A tryptophan in a loop is the most distinctive residue of this site on ribosomal RNA large subunit methyltransferase H from Mesorhizobium japonicum. Nearby helices add a tyrosine, aliphatic side chains and several charged groups. The binder, an 84-residue minibinder, meets this surface with its second and third helices and the loop between them.

Target sequence: MKISVHAVGRMKAGPERELADRYFERFAKSGPAVGLEFAGITEIAEGRSQSAIERQRDEGSRLQAQLQPGTALILLDERGKSLSSQDLANRIGQLRDGGRKVLVLAIGGADGHDPPLRDQADLVLSFGALTWPHQLVRVMLGEQLYRVATILSGHPYHRA

Starting binder: SEEERAQQAVVEEIKALAERVKRLKRPSKALRNLAQILEVQVKIFEREDQEIRREWAKIFKGLLRKLKRLQRENAARGGDAEAD

Computed backbone of the complex, before any changes:
Amino acid sequence: MKISVHAVGRMKAGPERELADRYFERFAKSGPAVGLEFAGITEIAEGRSQSAIERQRDEGSRLQAQLQPGTALILLDERGKSLSSQDLANRIGQLRDGGRKVLVLAIGGADGHDPPLRDQADLVLSFGALTWPHQLVRVMLGEQLYRVATILSGHPYHRA
Amino acid sequence: SEEERAQQAVVEEIKALAERVKRLKRPSKALRNLAQILEVQVKIFEREDQEIRREWAKIFKGLLRKLKRLQRENAARGGDAEAD
């Protein structure tokens, strides 16, 4: 199963970008052994409208244009479901084993995701009921994807 | 090494301050949220090699300054009373 990340916003140069790059590199190297192929990160600019609703729709339509029929979608949203790393690994494994060809994990802009995308998503995921600094969300996604790969392979990185 | 000891000193200060925040009766939402985020990140840091730890340490320095500022703001509003 190919795994793509869709991110609204640019990541500035700095230690957050360095960490994200290293965690995604680890995921890219470890994923194939468990049937997960990292396909990269697509960045888009935030919507320019003065309305939050219109910014959400613009950003959402750009994500929607990248979704082929049958693509699995996970939205990162602070109001989403909080899962253990084991439960997240199980869910990604189920999408893979169910024959999904592509999984997209989406990071929204400052206004969050367009509401119709939440109804469409296979999972709306939160990294705990916490408000993460914007620059750290991508770092945490990279770390969690690597952790998922280690769980699915039995590597000792993860401890229950 | 001197670098590793400096990194560990920052981590221990974060842990101590985060534990203090947990004992407060009325921590601000921002103070509680940042303390919890740092606890998660410290656990990740503790399992990493030195190359990854260097980048985390740069982030931790900035976040620790923010945590201390939020703690001072919380004290100024009378929120630093600890739970018994």
């Amino acid at each position: 199963m190919k795994i793509s990340v869709h991110a609204v916003g640019r990541m500035k140069a700095g230690p957050e970008r360095e960490l994200a790059d290293r965690y995604f590199e680890r995921f890219a190297k470890s994923g194939p052994a468990v049937g997960l192929e990292f396909a990269g990160i697509t960045e888009i600019a935030e919507g320019r409208s003065q309305s939050a609703i219109e910014r959400q729709r613009d950003e959402g339509s750009r994500l929607q244009a990248q979704l082929q029929p049958g693509t699995a979608l996970i939205l990162l949203d602070e109001r989403g479901k909080s899962l253990s790393s084991q439960d997240l690994a199980n869910r990604i494994g189920q999408l893979r084993d169910g024959g999904r060809k592509v999984l997209v994990l989406a990071i929204g802009g400052a206004d969050g995701h367009d509401p119709p995308l939440r109804d469409q998503a296979d999972l709306v995921l939160s990294f705990g009921a916490l408000t993460w600094p914007h620059q750290l969300v991508r770092v945490m996604l990279g770390e969690q994807l690597y952790r998922v790969a280690t769980i699915l392979s039995g590597h000792p990185y993860h401890r229950a | 090494s001197e670098e590793e000891r400096a990194q560990q000193a920052v981590v221990e200060e974060i842990k101590a301050l985060a534990e203090r925040v947990k004992r407060l009766k009325r921590p601000s939402k921002a103070l509680r949220n940042l303390a919890q985020i740092l606890e998660v990140q410290v656990k990740i840091f503790e399992r990493e090699d030195q190359e990854i730890r260097r980048e985390w340490a740069k982030i931790f320095k900035g976040l620790l300054r923010k945590l201390k500022r939020l703690q001072r703001e919380n004290a100024a509003r009378g929120g630093d009373a600890e739970a018994d």

All structures and binding effects here are computed rather than measured, so they may be mistaken. Each variant is compared with the baseline, the best design up to that point, and every edit is in the binder.

What does W56M do? The binder's W56, in helix 3, lies against target L19, Y23 and V139 and hydrogen bonds to Y23.

Result: The variant ranks far worse and is set aside. Methionine only grazes Y23, and helix 2 loses contacts with target T131 and W132. A slim, flexible chain probably cannot fill the space of an aromatic ring.

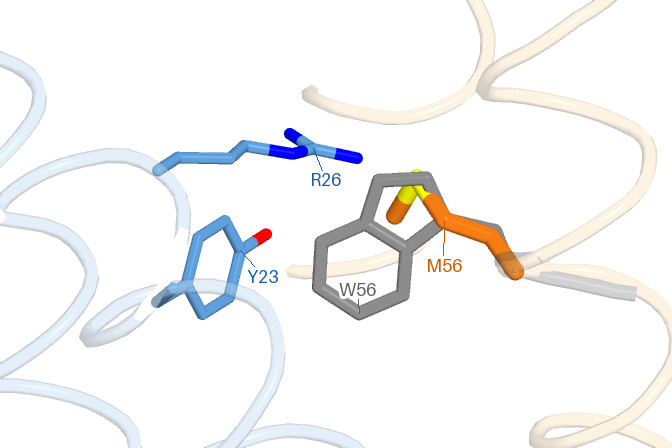
W56M near target Y23 and R26, with the old side chain in gray, the new one in orange and target residues in blue. Here and below, any dashes link polar atoms that lie close in one sampled model; the text counts only contacts that most of the models share.

How do R47H, E51R and I59M fare together? Binder R47 touches target R159, E51 forms a salt bridge with target R22, and I59 rests on target P15, E16, L19 and L136.

Result: This is expected to be a far weaker binder, and the baseline stands. The variant cannot be placed reliably on the target. Repulsion between R51 and target R22 is plausible, but no single edit can be blamed.

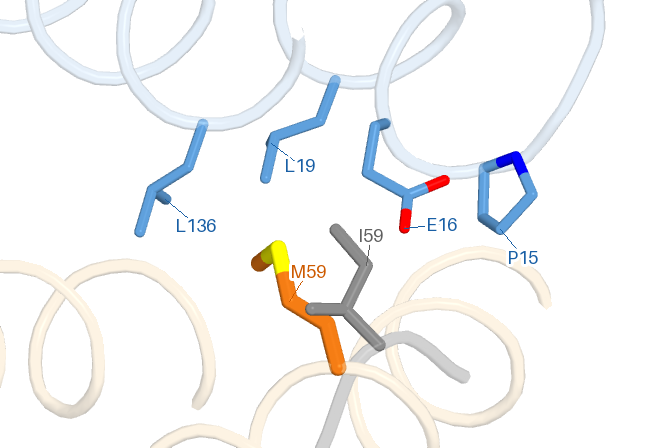
I59M with target P15, E16, L19 and L136.

What about I59V, which trims one carbon from the side chain touching target P15, E16, L19 and L136?

Result: The edit is expected to enhance affinity, and it enters the baseline. Valine gives up L136 but keeps the others, while binder E51 gains a salt bridge with target R26 and binder I52 shifts from target L19 to Y23. The smaller residue may let helix 3 settle more comfortably.

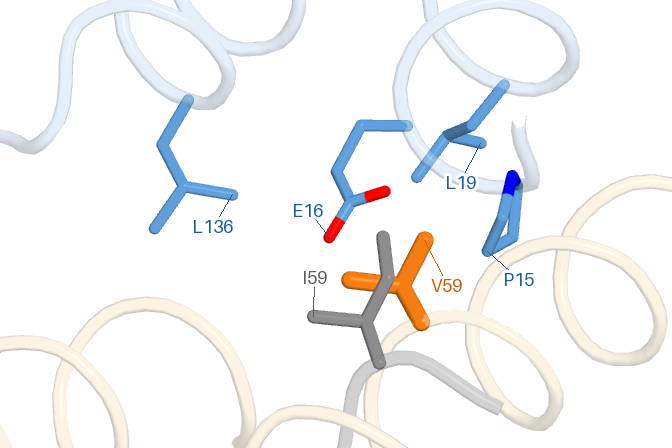
I59V with target P15, E16, L19 and L136.

What follows from R47V? In the baseline, this helix 2 arginine sits near another positive charge, target R147.

Result: The change is predicted to be very damaging and is dropped. Valine hardly reaches target R159, and binder V40 and I44 lose target W132 and M140, respectively. Valine's branched shape, often unfavorable in helices, may disturb helix 2 here.

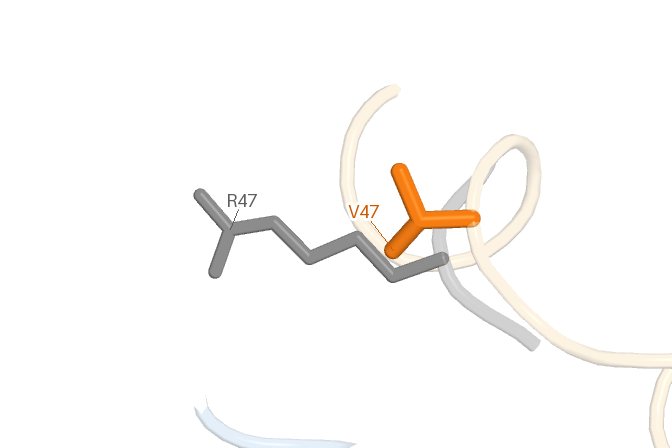
R47V, with no target residue close enough to draw.

How does Q41L perform? The binder's glutamine, in helix 2, leans on target W132 and L136.

Result: It ranks about the same, so the baseline is unchanged. Leucine keeps W132 but not L136, suggesting that extra hydrophobicity alone adds little at this position.

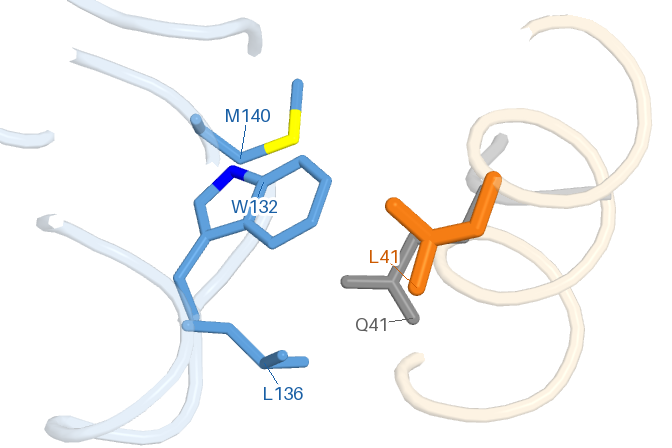
Q41L beside target W132, L136 and M140.

What happens with W56V, which puts a small aliphatic residue where tryptophan meets target L19, Y23 and V139?

Result: Affinity is expected to fall sharply, and tryptophan stays. No dependable binding arrangement emerges. As with methionine, the likely problem is the loss of a broad, flat surface against the target.

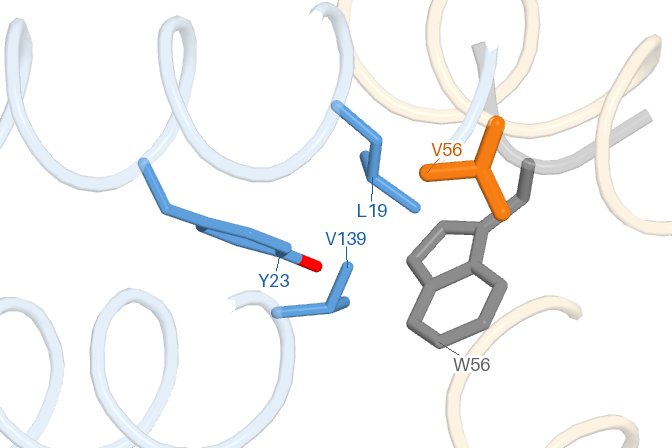
W56V overlaid on the baseline pose, with target L19, Y23 and V139.

What do Q41L, E55A and W56F do in combination? Binder Q41 touches target W132 and L136, E55 touches target L19 near the like-charged E18, and W56 covers target L19, Y23 and V139.

Result: The set is predicted to be tolerated, with no clear gain, and is not adopted. L41 keeps W132 and A55 keeps L19. F56 holds L19 and Y23 without the hydrogen bond or V139, which suggests that an aromatic ring supplies most of what this position needs.

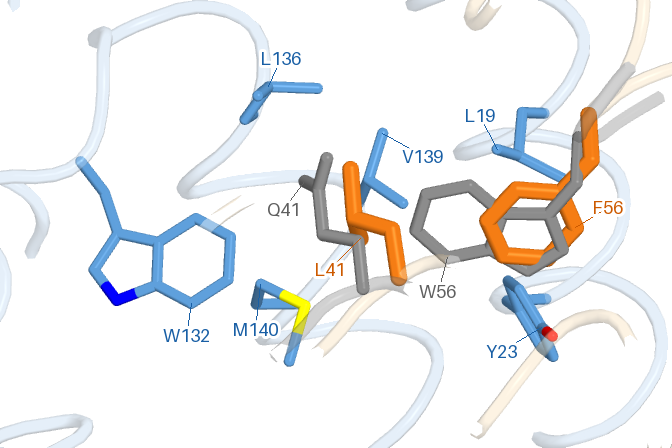
W56F and Q41L with target L19, Y23, W132, L136, V139 and M140.

And Q41L, E48A and E55A? Binder Q41 and E55 start with the contacts just described. E48, in the binder's loop, hydrogen bonds to target Y23 and Y157 and lies near target E143.

Result: This variant ranks better, and all three edits join the baseline. L41 touches W132, A55 touches L19, and A48 has no lasting contact. Removing negative charge near target E143 and E18 may outweigh the lost hydrogen bonds, though the gain cannot be assigned to one edit.

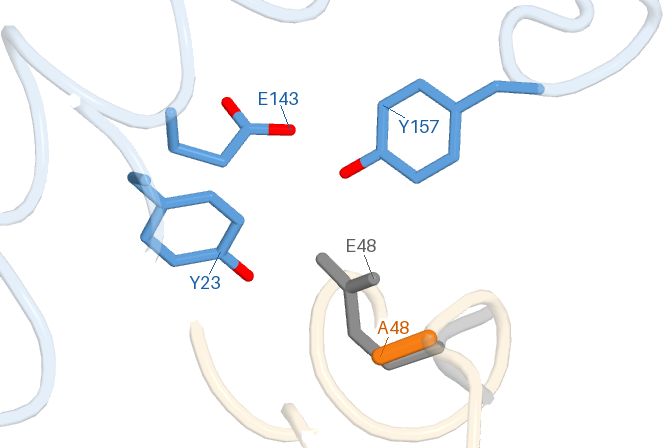
E48A with target Y23, E143 and Y157.

What is the effect of D49A, E51Q and A55P? Binder D49 forms a salt bridge with target R26, E51 pairs with both R22 and R26, and A55 rests on target L19.

Result: A much weaker binder is expected, so none is kept. A49 and Q51 only brush the arginines, while P55 touches target E18, L19 and R22. The lost salt bridges, a proline straining helix 3, or both could be responsible.

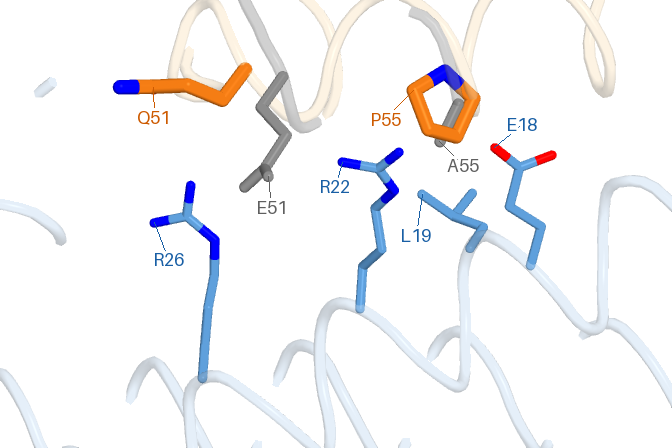
A55P and E51Q with target E18, L19, R22 and R26.

How does Q36Y compare, at a helix 2 position that contacts target L130?

Result: Predicted affinity is essentially unchanged, and glutamine remains. The tyrosine only skims L130, so its ring seems to find little extra surface to cover.

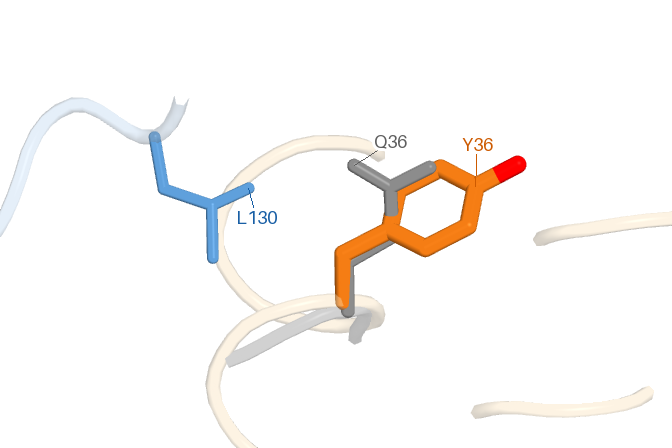
Q36Y next to target L130.

What does L63R bring? This helix 3 leucine sits against target L136.

Result: The variant ranks about level with the baseline and is not carried forward. Arginine keeps L136, reaches target P133 and forms a salt bridge with target E16. The cost of taking charged groups out of water may cancel the benefit.

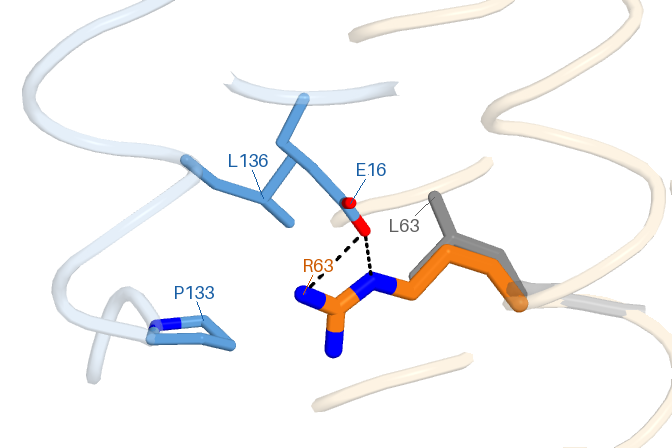
L63R with target E16, P133 and L136.

What comes of V59D, where the binder's valine touches target P15, E16 and L19?

Result: The edit is expected to reduce affinity greatly, and valine is retained. The binder's placement becomes uncertain. Aspartate would probably press a negative charge against nonpolar P15 and L19 and close to acidic E16.

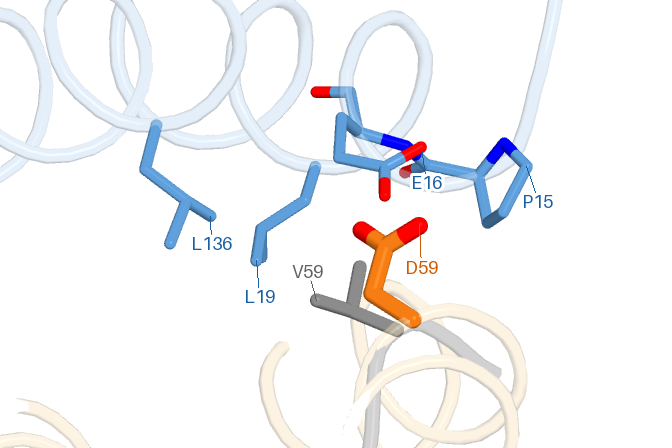
V59D overlaid on the baseline pose, with target P15, E16, L19 and L136.

Where does R53K rank? This helix 3 arginine has no consistent contact with the target.

Result: It ranks about the same and is left out. Lysine also stays clear of the target, and preserving the charge presumably changes little.

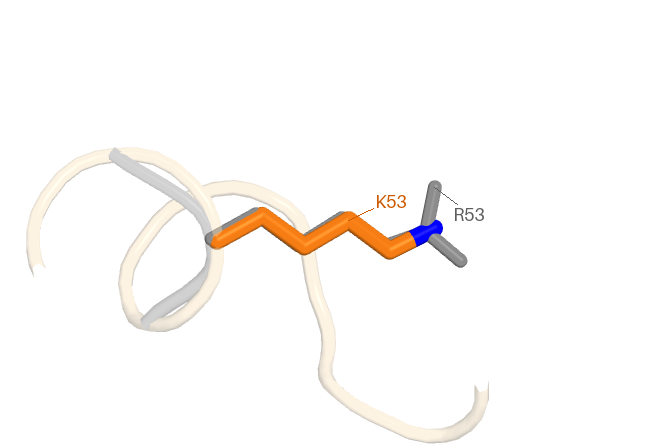
R53K, with no target residue close enough to draw.

What does W56F do alone? The tryptophan still contacts target L19, Y23 and V139 and hydrogen bonds to Y23.

Result: The swap is predicted to be tolerated, though it does not displace the baseline. Phenylalanine again keeps L19 and Y23. Set beside methionine and valine, this suggests that aromatic packing matters more than the hydrogen bond.

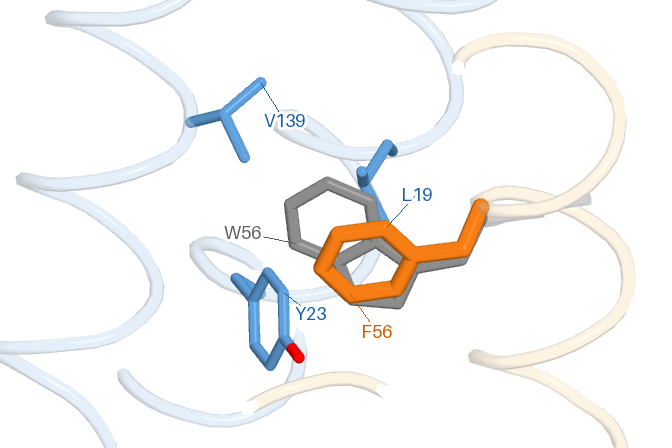
W56F with target L19, Y23 and V139.

How does L41K fare, where the binder's leucine lies against target W132?

Result: It ranks far worse, and leucine stays. Lysine still touches W132, but binder V40 loses that residue and binder I44 loses target M140 and E143. Since glutamine and leucine both serve here, the likely cause is a charge in a largely nonpolar patch.

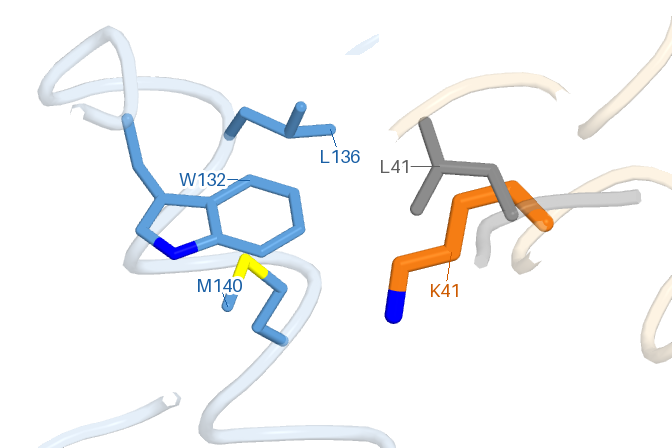
L41K beside target W132, L136 and M140.

What happens with R47A, A55L and K58R? Binder R47 is near target R147, A55 touches target L19, and K58 forms a salt bridge with target E18.

Result: Little change in affinity is expected, and the baseline holds. A47 grazes target Y157, L55 adds target R22, and R58 keeps the salt bridge while touching target P15. Arginine at 47 therefore seems dispensable in this setting, although the other edits could be masking a loss.

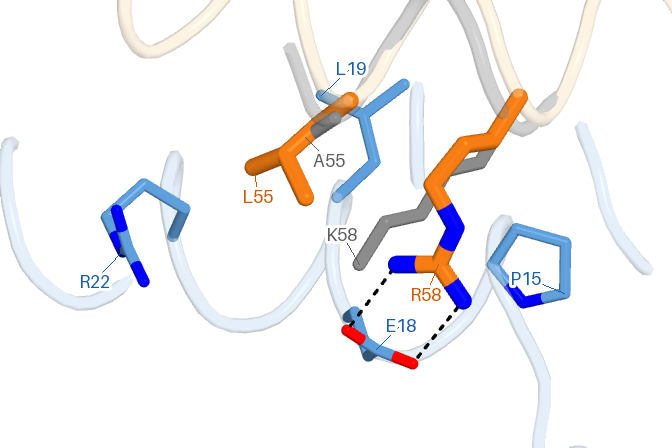
A55L and K58R with target P15, E18, L19 and R22.

The best design overall carries Q41L, E48A, E55A and I59V. It ranks far better than the start, and its interface is predicted with confidence.

Final binder: SEEERAQQAVVEEIKALAERVKRLKRPSKALRNLAQILEVLVKIFERADQEIRRAWAKVFKGLLRKLKRLQRENAARGGDAEAD

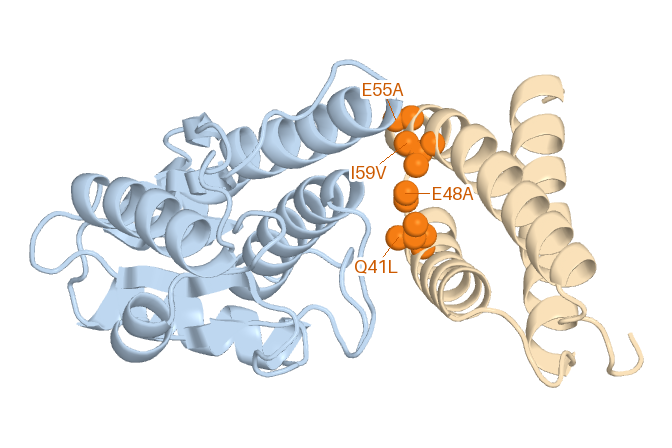
The final complex, with the target in pale blue, the binder in pale orange and the side chains that differ from the start as orange spheres.

The predictions favor a binder that covers two largely nonpolar patches. On helix 3, position 56 needs an aromatic ring, tryptophan or phenylalanine, against target L19 and Y23, and position 59 suits a compact valine against target P15, E16 and L19. On helix 2, I37, V40 and an uncharged residue at 41 gather around target W132, with I44 against target M140 and E143.

Around these patches, the favored design keeps acidic D49 and E51 facing the target arginines R22 and R26, and has alanine at 48 and 55, where glutamates lay near target acids. Both preferences rest on combined edits. Positions 36, 53 and 63 accept the substitutions tried without clear gain. The predictions argue against methionine or valine at 56, aspartate at 59, lysine at 41 and valine at 47, and against removing the acidic pair while placing a proline in helix 3.